Researcher: The target is an EF-hand domain-containing protein from Bdelloidea: MSSANEAANALPSNFDMNGLSKALSNPIQAFSMLDKNGDGRVTKEDLQSLLEQFGINGMAAKILSKYIFKQLDANGNGTIEPSDLVNAKGILSSLFKMKQGGGGF

The starting nanobody, numbered sequentially along its chain, is: EVQLVESGGGLVQPGGSLRLSCAASGRTFSILHYGWFRQAPGKGRELVASIEAYEPSTYYPDSVEGRFTISRDNAKRMVYLQMNSLRAEDTAVYYCAALARLSPGRFRIYWGQGTQVTVSS

The two are predicted to dock like this:
Amino acid sequence: MSSANEAANALPSNFDMNGLSKALSNPIQAFSMLDKNGDGRVTKEDLQSLLEQFGINGMAAKILSKYIFKQLDANGNGTIEPSDLVNAKGILSSLFKMKQGGGGF
Amino acid sequence: EVQLVESGGGLVQPGGSLRLSCAASGRTFSILHYGWFRQAPGKGRELVASIEAYEPSTYYPDSVEGRFTISRDNAKRMVYLQMNSLRAEDTAVYYCAALARLSPGRFRIYWGQGTQVTVSS
């Protein structure tokens, strides 16, 4: 099973993307929600916490954040630019489409 | 460090207009995004406009889309919020914010002290 399939399976069946999509639509808004400890870094753990705030359980949030962060952290240093969080929206949308299955359309 | 100072708040009637200004100083070259947030009594701070510091890209939530316009003048180190068609629910303290890079992988949001906007019906 590819890691993309594992990530898609972690999404809740009835997940409402709208709230999370709005939170990730803008780098300054996303960062203001993510940097609660004030360390100035956007980490995988920060993304996990944001997903949990939008109702994704801890295990699923961990799987999703690991996958999304890996796609965005091109240099592998464990942090990403706040502007990269906008790209996380697209990754989540792709996973949501995979979760709906390969059926119909 | 970055310092932000807002001005232009005040009392305005519903349907009126107001222009907020934000003067940025210090290491302004490090700023990646500017934003305007607002906070009404008893509520959390919410974003009402943002603009990239070096690209023309802007963002507005639905509640203000079409009524508010953010702009900037990098030469003067100024950010503006034009607010038109104001409503009672726009009453809040408005904060200028800047998201800046401190070093590779490290960022910080700087906040001004806020300016009061009151829309009185």

Modeller: All structures and binding outcomes here are computed predictions, not laboratory measurements.

Researcher: What do L32N, L99W and I109A do in the first round?

Modeller: They are expected to reduce affinity sharply. In the starting design, CDR3's L99 rests against target P27, I28, F31 and P82, and I109 against F31 and S32, while L32 in CDR1 has no stable partner. The variant has no reliable placement. Enlarging one hydrophobic side chain and trimming another may spoil the fit, though their effects are inseparable.

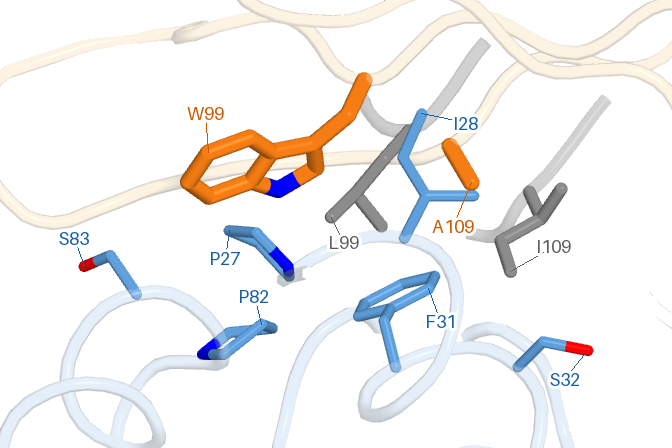
L99W and I109A near target P27, I28, F31, S32 and P82, with old side chains gray, new ones orange and target residues blue. Each close-up shows one of several predicted models, with close polar atoms joined by dashes; the text goes by what most predictions agree on, which may be fewer bonds.

Researcher: And L32F with S50K?

Modeller: The calculation disfavors the pair and finds no dependable binding position. S50 in CDR2 originally hydrogen-bonds to target N26, and a long, charged lysine may not fit there.

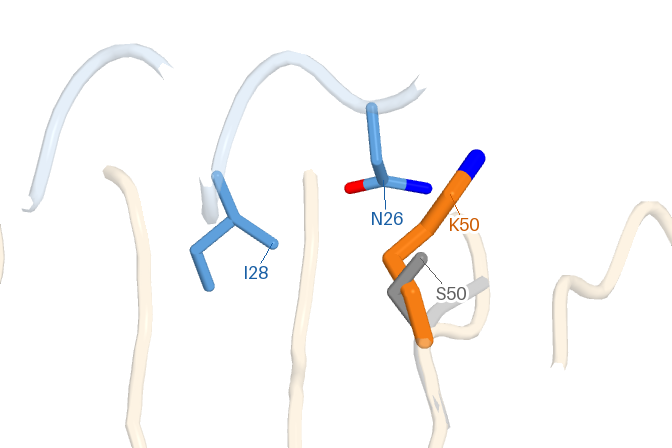
S50K with target N26 and I28.

Researcher: How about Y59F, L99P and G105P?

Modeller: These are strongly disfavored, leaving the complex uncertain. Originally, CDR2's Y59 lies against target S25 and N26, and CDR3's G105 grazes G40, R41 and T79. The prolines could distort CDR3, and one also removes L99's hydrophobic reach.

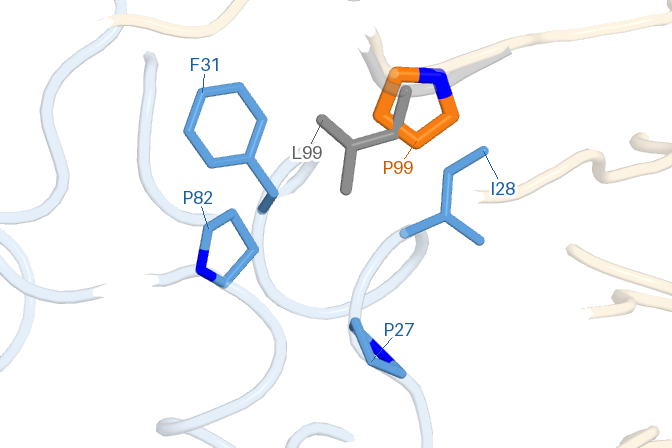
L99P overlaid on the earlier pose, with target P27, I28, F31 and P82.

Researcher: What about H33S and Y34F in CDR1?

Modeller: Affinity is expected to fall. H33 sits against target P27 and Y34 only brushes I28; the variant cannot be placed confidently. Losing the histidine ring or the tyrosine hydroxyl could be responsible.

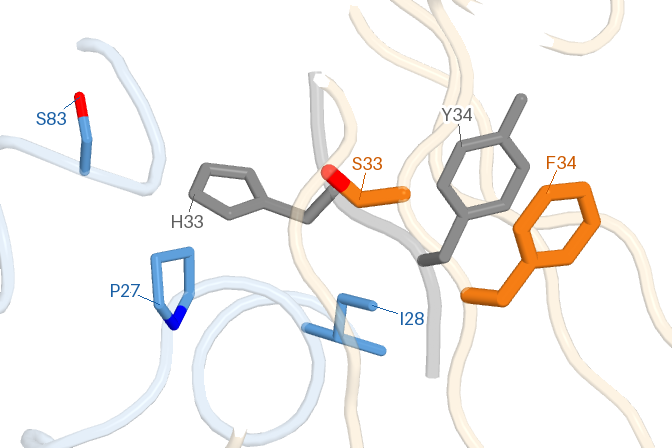
H33S and Y34F near target P27, I28 and S83.

Researcher: Next come S50G, Y59R and R108Y.

Modeller: Predicted affinity is essentially unchanged, so the starting design stays. Glycine gives up the hydrogen bond to target N26, R59 only skims target S25 and V86, and CDR3 position 108 remains marginal to target F31. Binder A97 gains contact with target I28, perhaps compensating.

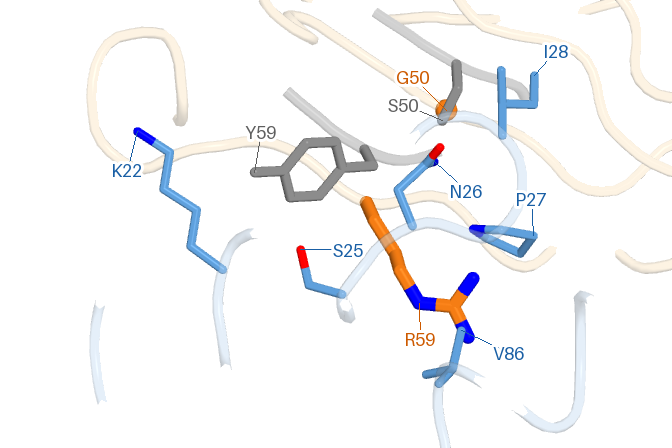
Y59R and S50G near target S25, N26, I28 and V86.

Researcher: What happens with H33E and L102I?

Modeller: This pair is expected to enhance affinity and becomes the best design so far. Where histidine leaned on target P27, glutamate hydrogen-bonds to N26 and the I28 backbone, and also lies against I28. Its carboxylate is a good acceptor for amide hydrogens. Framework F37 also gains contact with target S32. CDR3 position 102 has no lasting contact either way, so H33E is the likelier cause, although it is not tested alone.

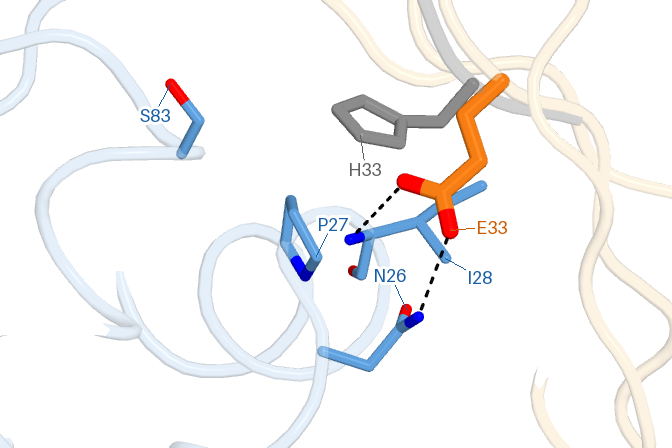
H33E with target N26, P27 and I28.

Researcher: Building on that, what does L99F do?

Modeller: It is expected to reduce affinity greatly. Phenylalanine keeps target I28, F31 and P82 but loses P27. Binder Y59 also parts from target S25, and binder R106 no longer nestles against target R41. I infer that this hydrophobic patch needs leucine's size and shape, consistent with the tryptophan and proline rounds.

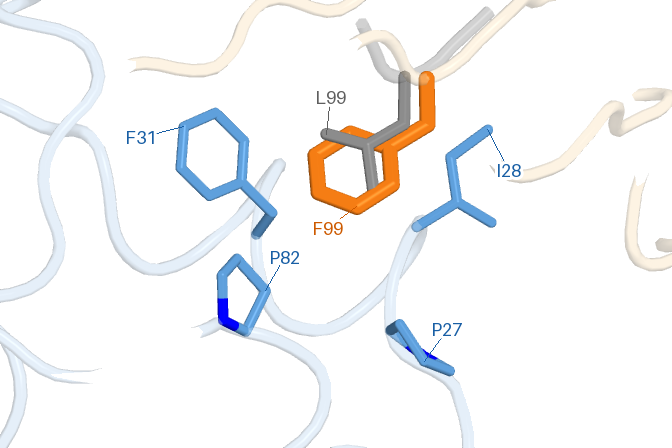
L99F with target P27, I28, F31 and P82.

Researcher: And S50A, E55G and G105I together?

Modeller: The calculation is indifferent, and none is kept. A50 trades the hydrogen bond for glancing contact with target N26 and I28, I105 merely skirts the target's loops, and CDR2 position 55 stays uninvolved. Framework L47 gains target I28 and binder R106 gains target G40, but F37 loses target S32.

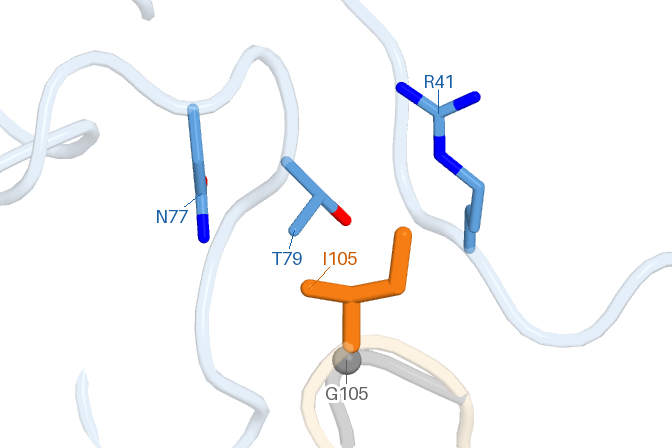
G105I near target R41, N77 and T79.

Researcher: What about A97H, G105P and R108K, all in CDR3?

Modeller: They are heavily disfavored, with no trustworthy complex. The original residues only graze the target: A97 at I28, G105 at G40 and R41, and R108 at F31. Histidine might crowd I28, or proline might strain the loop.

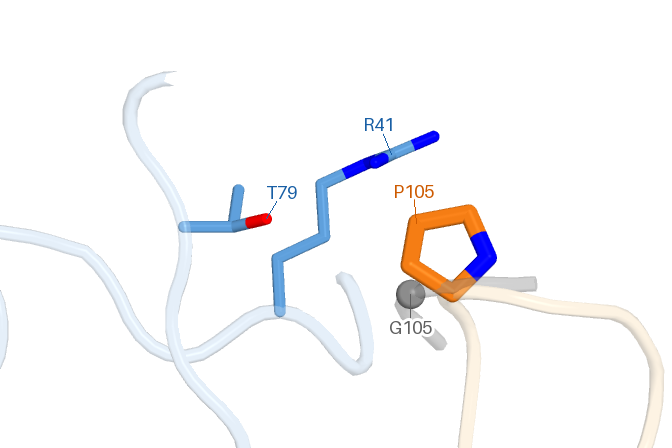
G105P overlaid on the earlier pose, with target R41 and T79.

Researcher: And S50A by itself?

Modeller: The calculation favors it, making this the best design so far. The hydrogen bond to target N26 disappears and alanine only brushes N26 and I28, but binder L47 now meets I28. A small nonpolar side chain may let the framework settle against that isoleucine.

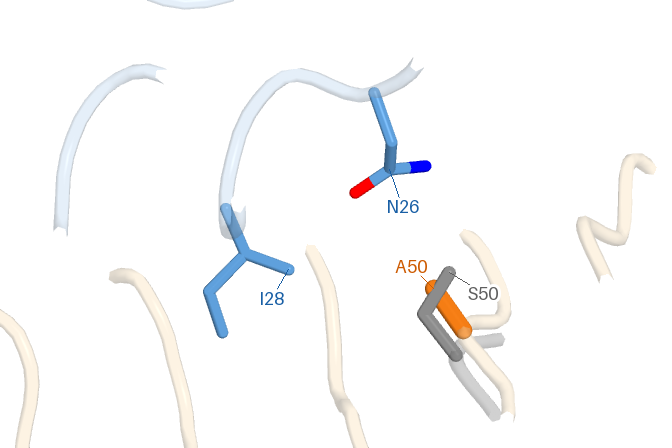
S50A with target N26 and I28.

Researcher: Now Y34F with G105I?

Modeller: Expected affinity drops steeply. F34 comes just within reach of target I28, I105 stays loosely near the target's loops, and binder R106 gains target G40. However, E33 loses its hydrogen bond to the I28 backbone, and L47 and I109 both lose I28. Since G105I appeared in a neutral round, I suspect Y34F, without proof.

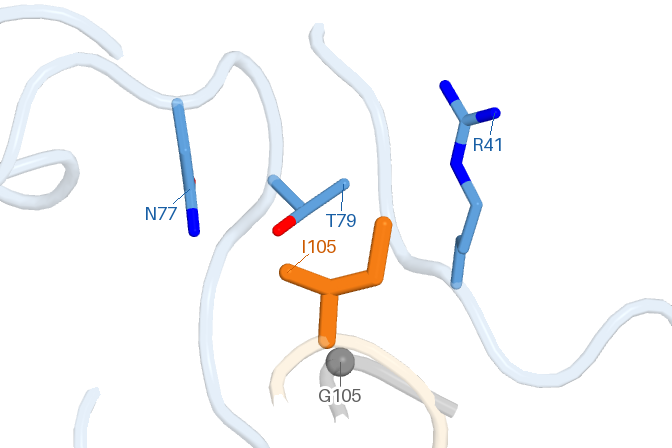
G105I beside target R41, N77 and T79.

Researcher: What does E52N do?

Modeller: It leaves predicted affinity about level and is not kept. Neither side chain at this CDR2 position holds a target contact, so the charge seems unimportant.

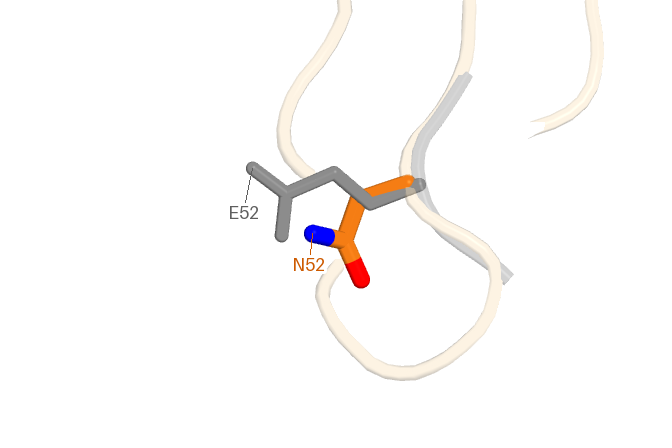
E52N, with no target residue close enough to draw.

Researcher: How do F29S, A53G and G105I fare?

Modeller: They are expected to enhance affinity, and all enter the best design so far. Unlike glycine, I105 lies firmly against target R41, plausibly along its hydrocarbon stem, and binder R106 gains contact with target D39 and G40. Positions 29 in CDR1 and 53 in CDR2 stay off the target but might alter loop shape. Given its earlier rounds, G105I cannot take sole credit.

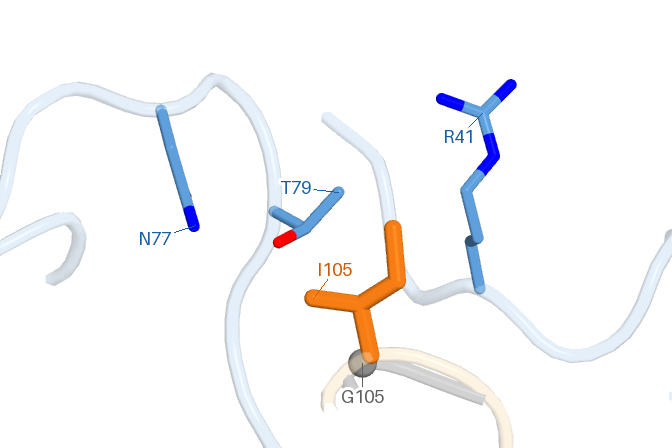
G105I with target R41, N77 and T79.

Researcher: And E33K, A50M and I109L?

Modeller: The calculation strongly disfavors them. Lysine rests on target P27 and cannot accept the hydrogen bonds glutamate made with N26 and I28. M50 presses on both those residues, while L109 retains target I28, F31 and S32. Binder Y59, L99 and I105 lose target S25, P27 and R41, respectively. The charge reversal or methionine's bulk may displace the nanobody.

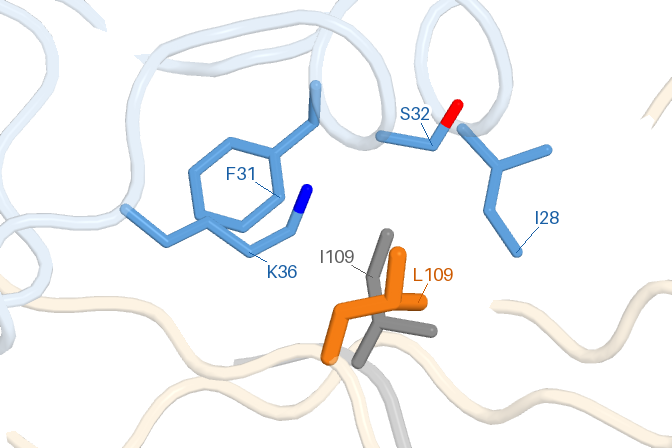
I109L with target I28, F31 and S32.

Researcher: What about G35Y in CDR1?

Modeller: A large loss of affinity is expected, and no convincing placement emerges. Glycine sits just beside target I28, so a tyrosine ring probably takes space that I28 needs.

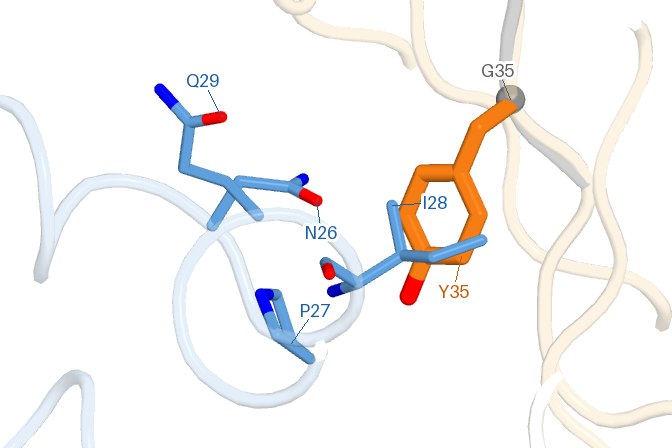
G35Y overlaid on the earlier pose, with target N26, P27, I28 and Q29.

Researcher: And E33V, R106I and F107R?

Modeller: These are strongly disfavored, with the binding position unresolved. Valine cannot make E33's hydrogen bonds. Isoleucine cannot reproduce R106's salt bridge to target D39 or its hydrogen bond to that residue's backbone. F107 lies against target F31, E81 and P82 and forms a backbone hydrogen bond with G40; arginine replaces its ring with a charge. Any of these changes could matter.

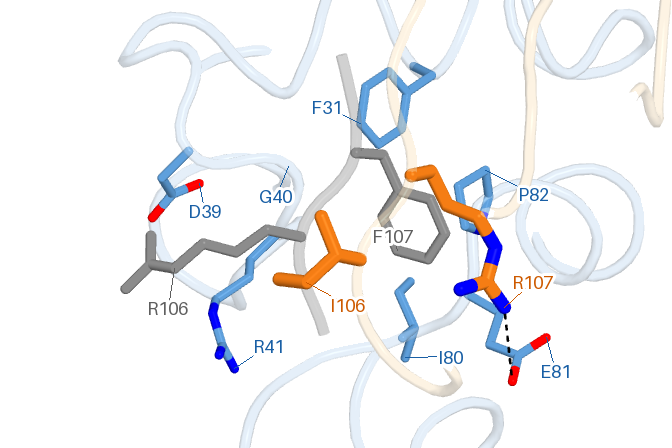
F107R and R106I near target F31, D39, G40, R41, E81 and P82.

Researcher: Which design is best overall?

Modeller: The one carrying F29S, H33E, S50A, A53G, L102I and G105I, which has a confidently modelled interface and is expected to bind much more strongly than the start: EVQLVESGGGLVQPGGSLRLSCAASGRTSSILEYGWFRQAPGKGRELVAAIEGYEPSTYYPDSVEGRFTISRDNAKRMVYLQMNSLRAEDTAVYYCAALARISPIRFRIYWGQGTQVTVSS

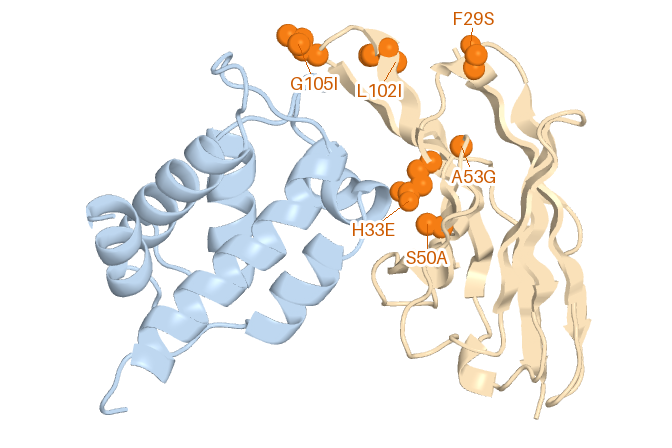
The final complex, with the target pale blue, the binder pale orange and substituted side chains as orange spheres.

Researcher: What does this target want from a binder?

Modeller: The predictions favor a close hydrophobic fit around target P27, I28, F31 and P82, supplied by binder F37, L47, L99, F107 and I109, with Y59 against target S25 and N26. They favor glutamate at binder position 33, accepting hydrogen bonds from target N26 and the I28 backbone, with room left by glycine at 35 and alanine at 50. In the target's loops, acidic D39 and E81 pair with binder R106 and R101, while I105 against target R41 helps, if at all, only in context.

The clearest things to avoid are phenylalanine at binder position 99 and tyrosine at 35. Long side chains at 50, prolines at 99 or 105, Y34F and replacing E33 also appear only in disfavored designs, though always alongside other substitutions.